# Fitting a minibinder to a LysR-type protein

The surface we are looking at was formed mainly by one target helix and the loop leading into it. Along the helix, small alanines left room for a partner's side chains, with charged and polar residues on their flanks; the loop offered a proline and an arginine. This patch belonged to an HTH LysR-type domain-containing protein, and a 69-residue minibinder covered it using its first two helices and nearby loops.

The target sequence: MRLDQLNFNHLFYFWRVAKLGHLTQAAQELHTSQSAVSTQIRQLEERLGEELFLREGRRLLLTDTGQLVLAYAENIFGLGQEMLGRLQGSASGVTRLRVGSVATLSRNYQENWIRPLLADPSVVLTLESGLLEGLISRLVQHQLDVVLANESVPSDSERPLHCQFLGSQSISLVGPASVWQSRSLRIPEDLEGMEVALPGPRHALRAQFEALCASAGVTPRLRAEVDDMAMLRLIARDSGWLTVLPEVVVQDELRTGILVKVGYSAGLQEHFYAITTRHRHRIEVLETLLERSSGRMGPS

The starting binder: SDRDYIKQVLSFYALFAPDNPNVDKYVLRYLRRAGLSDEEIREAAEEMVEYFDEDSKLYRLAKRLLKRI

This is the structural model for those sequences.
């Protein structure tokens, strides 16, 4: 089938029904009858030669082909919405840039990255924070232009993402000043038998720390596993043990001197990434920031 | 998913400790302590062996894990 034989109105009706999951709600949104919506979808199925929905009870379920078509329809109509939004923005002489940031991202690094945007009067910045998966979903749906994260994400045919390394910030090994004020450790070489409190094993920082220790064949003595960063901070203050924490978690304690940094390792770092869609519309100010922010590749 | 988690852990150990002769023992101990079964670890390692080139550090670590479990 040639592209000019595809009816994009039929595809639009399918897209709305599939996203809403209810034929009646889609008909209401589209200001038409349920039977008209069903006819549009049936005509699409006939043209494609494939069924997109299965009938099962009171619900519409997508076929495997329906899932494939939905994924492409989301990109097609997401780009259409983006185009209309940019035409409205171009008429006003400004460029909109929609940035999502994971809530746990280091504040100082984030602020430094967006600072040129704040100084540019031709840019209207939308900055949202949230959980990584929610932000990635909005990015794929063309509701964001870029996601700032402290981890990379995989790309596949369902989510064609580009993940660019922006830089890194060291993760510090800290302890109470009463024990550690005049001491410094080589990380990981000096950690054998050292008493530590760490996040649980499912935390990426934990796996990174343990792999680093394995590089030198050292085994710290685990005294506590704590998934709550605020609780881990308090244990660091009160136990005399070492902890591995992003510096932002303990900034106040470091500033006041209640905790001190005990050691540094290039292998323990928070990595900063900009995540975009692979086929994104070019936004000049974003491209400039990404080029300016080109950092070192991760450890490799 | 548990599969992706195992792959991430293997990737850190292959990156940071590729030359440690006991790296397979360390990573296996870590994964077991994280609550993963030997079957789950085996399945992830088998997938990695199928996906990566024989000369990669990650392939070699996955192969060593499969021999140990």
């Amino acid at each position: 089938m040639r592209l000019d034989q595809l009816n994009f109105n039929h595809l639009f009706y399918f897209w709305r029904v599939a996203k809403l999951g209810h034929l009646t709600q889609a008909a209401q949104e589209l200001h038409t009858s349920q039977s008209a919506v069903s006819t549009q979808i049936r005509q699409l199925e006939e043209r494609l030669g494939e069924e997109l929905f299965l009938r099962e009870g009171r619900r519409l379920l997508l076929t495997d082909t329906g899932q494939l078509v939905l994924a492409y329809a989301e990109n097609i109509f997401g780009l259409g919405q983006e185009m209309l939004g940019r035409l409205q923005g171009s008429a006003s002489g400004v460029t909109r840039l929609r940035v999502g940031s994971v809530a746990t991202l280091s504040r100082n690094y984030q602020e430094n990255w967006i600072r040129p945007l704040l100084a540019d009067p031709s840019v209207v910045l939308t900055l949202e924070s949230g959980l990584l998966e929610g932000l990635i979903s909005r990015l794929v749906q063309h509701q964001l232009d870029v996601v700032l994260a402290n981890e990379s994400v995989p790309s596949d045919s369902e989510r064609p993402l580009h993940c660019q390394f922006l830089g890194s910030q060291s993760i510090s090994l800290v302890g109470p000043a009463s024990v550690w004020q005049s001491r410094s450790l080589r990380i990981p070489e000096d950690l054998e038998g050292m008493e530590v409190a760490l996040p649980g094993p499912r935390h990426a920082l934990r796996a990174q720390f343990e792999a680093l220790c394995a590089s030198a064949g050292v085994t710290p003595r685990l005294r506590a596993e704590v998934d709550d960063m605020a609780m881990l901070r308090l244990i660091a203050r009160d136990s005399g043990w070492l902890t591995v924490l992003p510096e932002v978690v303990v900034q106040d304690e470091l500033r006041t001197g209640i905790l001190v940094k005990v050691g540094y390792s290039a292998g323990l770092q928070e990595h900063f990434y900009a995540i975009t869609t692979r086929h994104r519309h070019r936004i000049e100010v974003l491209e400039t920031l990404l080029e300016r922010s080109s950092g070192r590749m991760g450890p490799s | 998913s548990d599969r992706d988690y195992i792959k991430q852990v293997l990737s850190f150990y292959a990156l940071f400790a590729p030359d440690n002769p006991n790296v397979d023992k360390y990573v296996l101990r870590y994964l077991r302590r994280a609550g993963l079964s030997d079957e789950e670890i085996r399945e992830a390692a088998e997938e990695m062996v199928e996906y990566f080139d024989e000369d990669s550090k990650l392939y070699r670590l996955a192969k060593r894990l499969l021999k140990r479990i």

Nothing here was measured in an assay: every structure was predicted, and every outcome came from a computed assessment of the interface.

At the start, the binder's Y5, Y30 and A34 gathered around the target's P201, while its F12, Y13 and F16 lay along the target helix. Each mutant was made from, and compared with, the best design up to that point, which we will call the parent.

## 1. Q8→N

With Q8→N, in the binder's first helix, predicted affinity decreased. The glutamine had only grazed the target's A204. Asparagine kept the amide on a chain one carbon shorter, yet the mutant could not be placed on the target with confidence. So faint an original contact did not explain the result, and the starting design remained the parent.

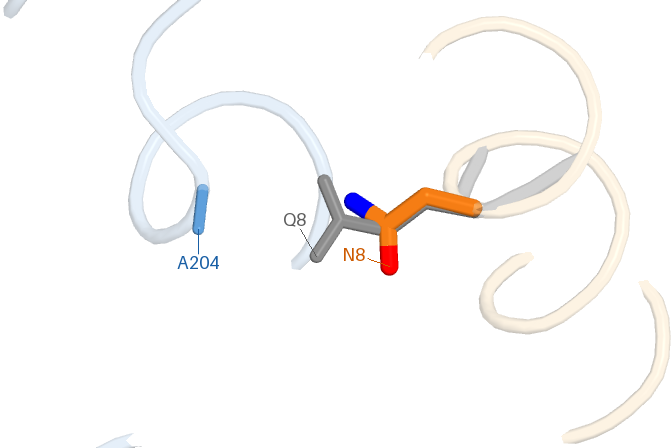
Q8→N near target A204, with the mutant laid onto the earlier pose; the old side chain is gray, the new one orange and the target's residues blue. The close-ups each come from a single predicted structure, whose polar contacts are dashed; the text goes by what most predictions agree on, which may be fewer bonds.

## 2. D4→Y/Q8→N

The pair D4→Y/Q8→N, both in the first helix, was superior by the score. D4 had made no lasting contact, whereas the tyrosine packed against V153 and P154 in another target loop. N8 now brushed the target's E151, and the binder's A34 gained a backbone hydrogen bond to target R202.

Valine and proline offer the sort of nonpolar surface that suits an aromatic ring. Since Q8→N alone had been disfavored, the tyrosine was the likely source of the gain, although it was not tested without the asparagine. Both replacements went into the new parent.

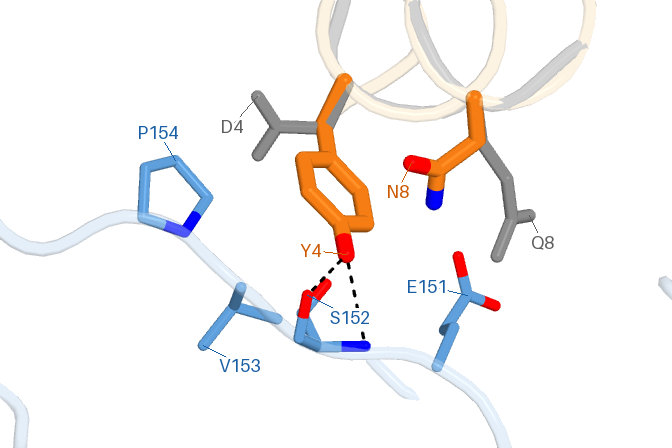
D4→Y/Q8→N beside target E151, S152, V153 and P154, with the old binder laid onto the new pose.

## 3. F16→D

The calculation disfavored F16→D, toward the end of the first helix. The phenylalanine had rested on the target's Q208, A211, L212 and G267; aspartate reached only A211. A short, charged side chain was probably a poor substitute on this largely nonpolar patch, covering less of it and being costly to strip of water. F16 stayed.

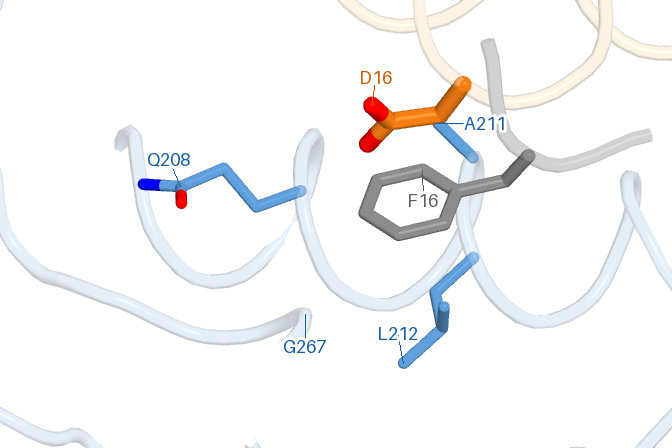
F16→D among target Q208, A211, L212 and G267.

## 4. N8→H

N8→H gave a mutant that was inferior by the score. Locally, the histidine packed on the target's E151, which asparagine had only skimmed. But one helical turn away, the binder's Y4 lost its packing on target V153. The bulkier ring may have shifted the helix, gaining one contact at the expense of a more useful one. The parent kept N8.

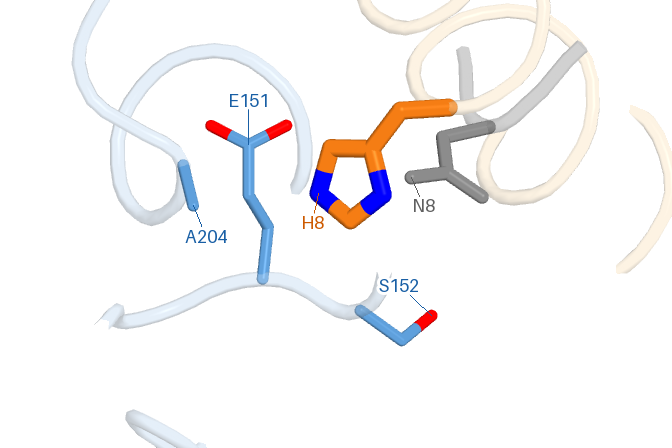
N8→H with target E151, S152 and A204.

## 5. S1→H

At the binder's N-terminus, S1→H left predicted affinity essentially unchanged. Serine had been in marginal contact with the target's E133, and histidine found no steady partner. This loose end seemed to contribute little either way, and the replacement was not kept.

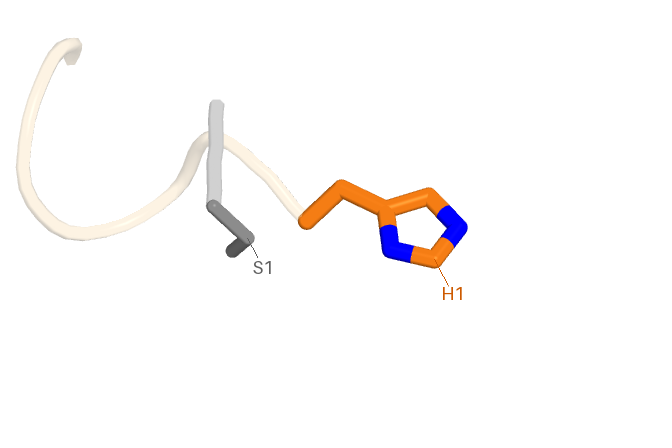
S1→H, with the old binder laid onto the new pose and no target residue close enough to be drawn.

## 6. D2→Q

Predicted affinity increased with D2→Q, just ahead of the first helix. The aspartate had formed a salt bridge with the target's R202, and glutamine made a hydrogen bond to the same arginine.

Why would giving up a charge pair help? Exposed salt bridges often contribute little, because water competes for both partners. A neutral amide may also have been more comfortable near the target's acidic E133, though the contacts did not establish this. Q2 was carried forward.

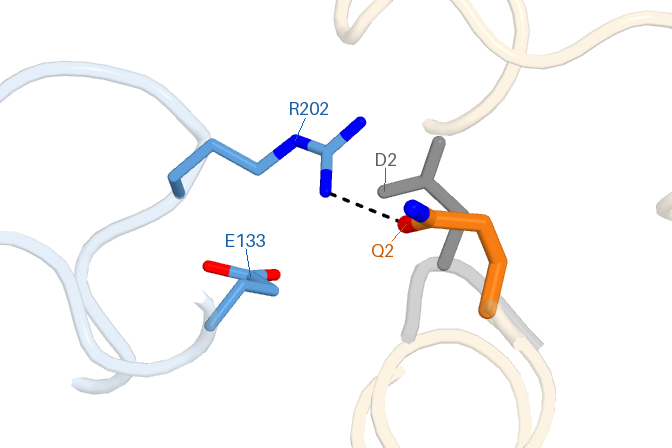
D2→Q near target E133 and R202.

## 7. V9→K

V9→K, in the middle of the first helix, brought a large decrease in predicted affinity. Valine had only lightly touched the target's A207, but with lysine no reliable pose emerged. One plausible reading is that this position faced a tight space with no room for a long, charged chain. A residue with little direct contact could evidently still be hard to replace, and V9 stayed.

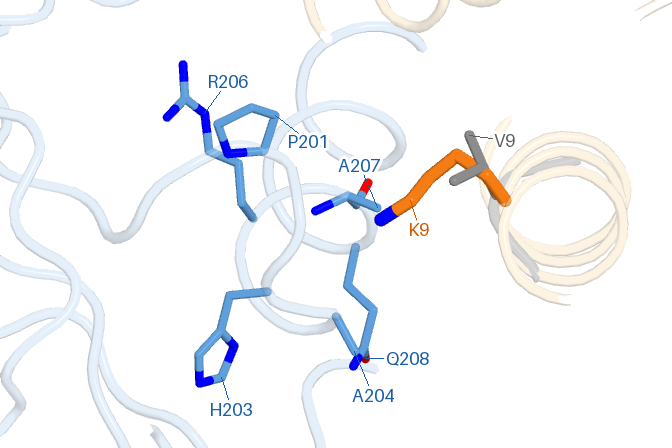
V9→K near target P201, H203, A204, R206, A207 and Q208, with the mutant laid onto the earlier pose.

## 8. F12→T

Further along that helix, F12→T was favored by the calculation. Phenylalanine had packed on the target's A204, A207 and Q208; threonine kept A207 and Q208 but let go of A204. Meanwhile, new hydrogen bonds appeared near the start of the helix: a backbone bond between binder R3 and target E133, and another bond between binder Y4 and target R159.

The smaller side chain may have let the whole helix settle more closely onto the target. This mutant became the parent.

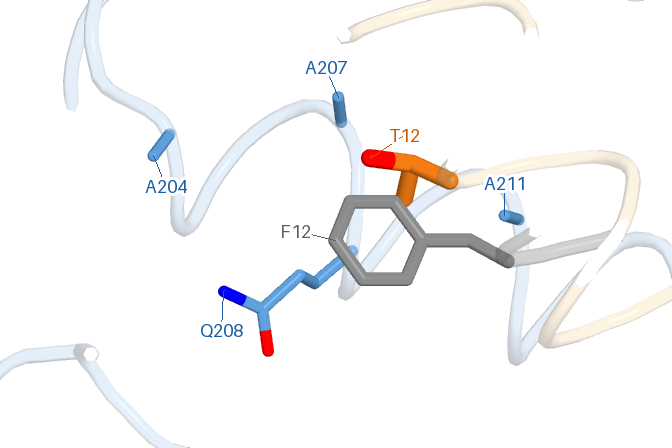
F12→T against target A204, A207, Q208 and A211.

## 9. Y4→D

Y4→D, which restored the starting residue, was far inferior by the score. In the parent, the tyrosine packed on the target's L132, E133, I136, V153, P154 and R159, with a backbone hydrogen bond to E133 and a hydrogen bond to R159. Aspartate merely grazed P154. The hydrogen bonds from binder R3 to target E133 and from binder N8 to target E151 disappeared as well.

This single replacement isolated position 4. The ring appeared to anchor the end of the helix in a largely hydrophobic pocket, holding its neighbors in place. Y4 was retained.

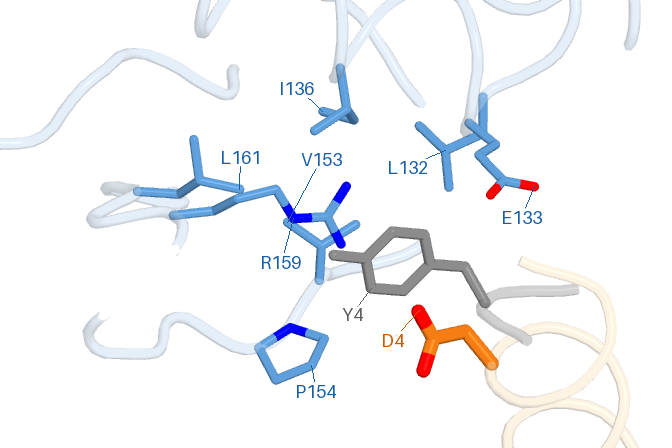
Y4→D among target L132, E133, I136, V153, P154, R159 and L161.

## 10. F16→I

Predicted affinity decreased with F16→I. Isoleucine preserved the packing on the target's Q208, A211 and L212 but did not reach G267. At the other end of the helix, binder R3 and Y4 both lost their backbone hydrogen bonds to target E133.

Taken with the aspartate mutant, this suggested that hydrophobicity alone was not enough, and that the reach and flat shape of the ring mattered too. The parent again kept F16.

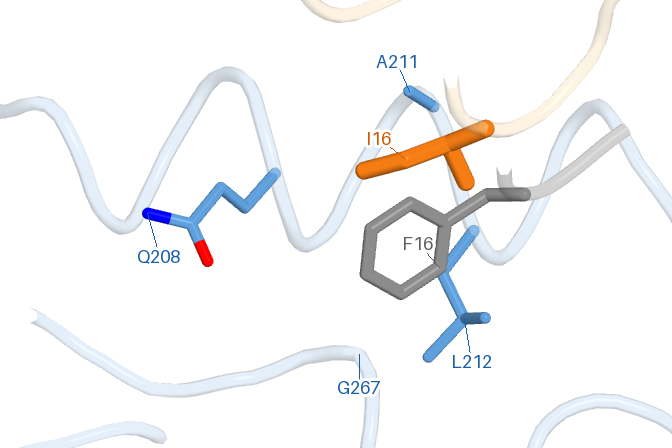
F16→I among target Q208, A211, L212 and G267.

## 11. R33→E

The charge reversal R33→E, in the binder's second helix, made no appreciable difference to the score. Arginine had formed a salt bridge with the target's E210 while sitting close to the like charge of its R206. Glutamate engaged neither consistently. An attraction and a repulsion were removed together, and perhaps they had roughly canceled. R33 remained.

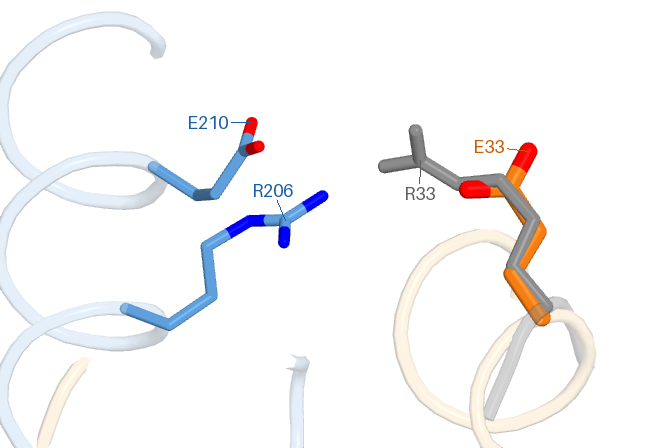
R33→E near target R206 and E210.

## 12. K7→Y

Back in the first helix, K7→Y increased predicted affinity. Lysine had just brushed the target's P154, while tyrosine packed on both V153 and P154, joining Y4 on that loop. The binder's F16 also picked up target L268.

Hydrogen bonds were lost in exchange, between binder Y4 and target R159 and between binder N8 and target E151. The added nonpolar packing presumably outweighed them, and Y7 entered the parent.

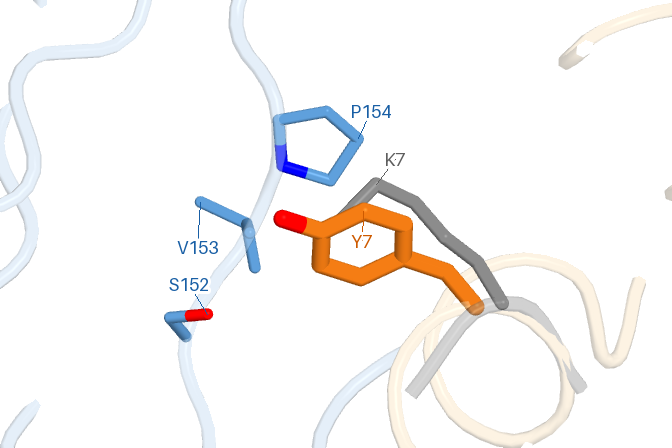
K7→Y beside target S152, V153 and P154.

## 13. Y7→R/Y26→F

Y7→R/Y26→F, with one replacement in each of the first two helices, was disfavored by the calculation. Arginine at position 7 held on to the target's P154 but lost V153. Phenylalanine at position 26 packed on target A214, as tyrosine had. Hydrogen bonds returned from binder Y4, N8 and the A34 backbone to target R159, E151 and R202, respectively, without rescuing the mutant.

The lost packing at position 7 was a plausible cause, consistent with the earlier result for lysine, but the missing hydroxyl at position 26 could also have mattered. Neither replacement was kept.

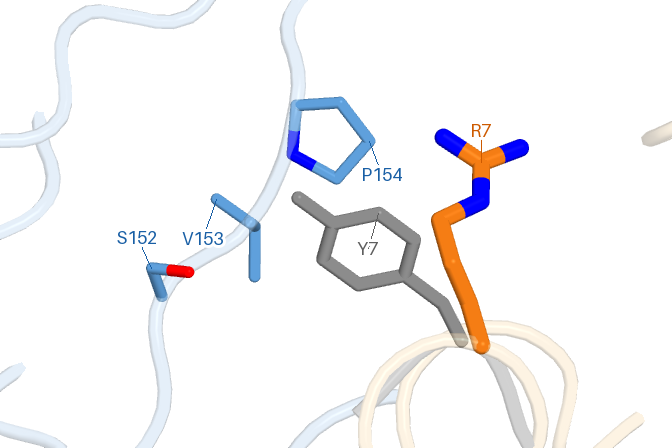
Y7→R beside target S152, V153 and P154.

## 14. Y4→D

Y4→D, now in a parent containing Y7, again produced a large decrease in predicted affinity. The packing on the target's L132, E133, I136, V153 and P154 vanished, along with the backbone hydrogen bond to E133, and the aspartate sat near that glutamate's negative charge. Binder N8 traded its hydrogen bond to the target's S152 backbone for one to E151, and binder R3 lost its backbone bond to E133.

The neighboring tyrosine apparently could not stand in for Y4, so the parent was unchanged.

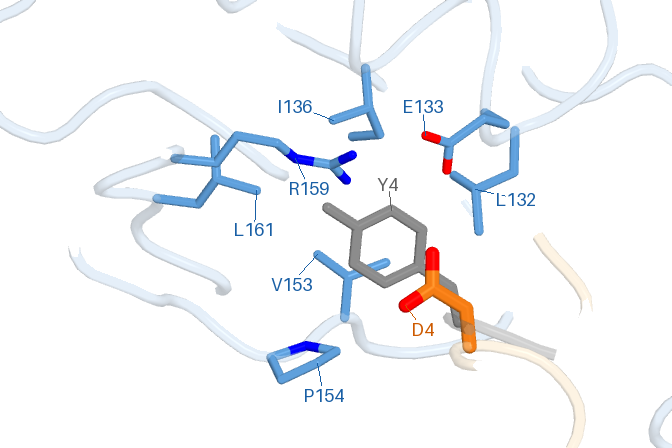
Y4→D among target L132, E133, I136, V153, P154, R159 and L161.

## 15. Y4→N/Y30→K

The calculation strongly disfavored Y4→N/Y30→K, and no trustworthy pose was found. In the parent, Y4 had occupied the pocket by the target's L132 and I136. Y30, in the second helix, had packed on target P201, R206, A207 and E210 and hydrogen-bonded to the backbone of P201 and A207.

Asparagine was probably too small and polar for the pocket, and lysine lacked both the ring and the hydroxyl of Y30. Their effects could not be separated, and both tyrosines stayed.

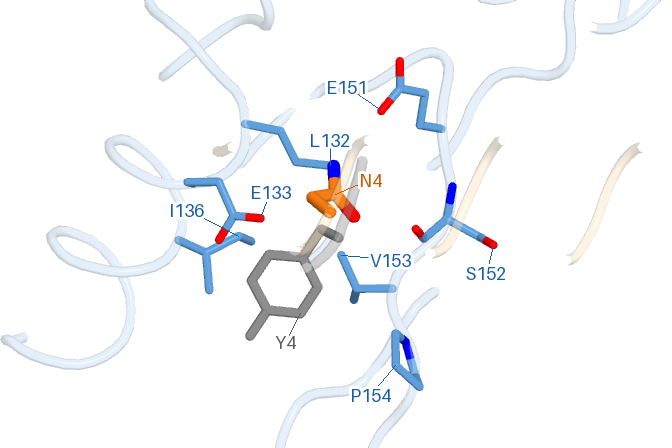
Y4→N near target L132, E133, I136, E151, S152, V153 and P154, with the mutant laid onto the earlier pose.

## The final design and the target's preferences

The best design was mutant 12, which carried D2→Q/D4→Y/K7→Y/Q8→N/F12→T. It was far superior to the start by the score, and its interface was predicted with confidence.

Its sequence: SQRYYIYNVLSTYALFAPDNPNVDKYVLRYLRRAGLSDEEIREAAEEMVEYFDEDSKLYRLAKRLLKRI

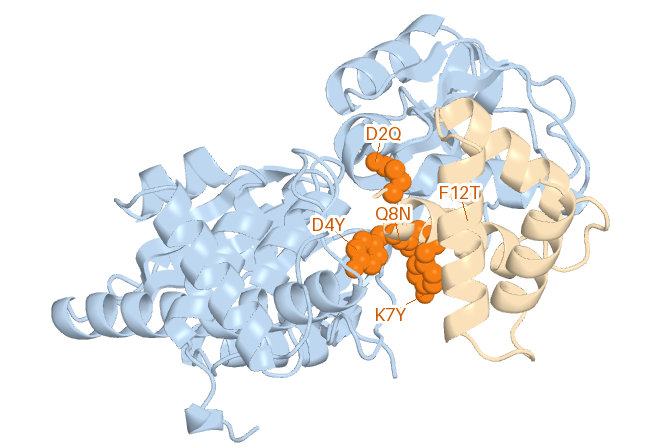
The whole final complex, with the target pale blue, the binder pale orange and the side chains that differ from the start as orange spheres.

So what did this target want? The predictions favored aromatic rings at both ends of the binder's first helix. At one end, Y4 occupied the pocket lined by target L132, I136, V153 and P154, with Y7 alongside. At the other, F16 covered target Q208, A211, L212, G267 and L268. Between them, compact side chains were preferred: asparagine over histidine at position 8, valine over lysine at 9 and threonine over phenylalanine at 12.

The binder's Y5, Y13 and Y30 also packed on the stretch from target P201 to A211, though none was tested alone. At the edges, a neutral amide at position 2 was favored over a salt bridge to target R202, while the replacements at positions 1 and 33 mattered little.

The predictions argued most strongly against aspartate at position 4 and lysine at position 9, and also against giving up the ring at 16. They tended to favor well-fitted nonpolar packing, even at the price of a hydrogen bond.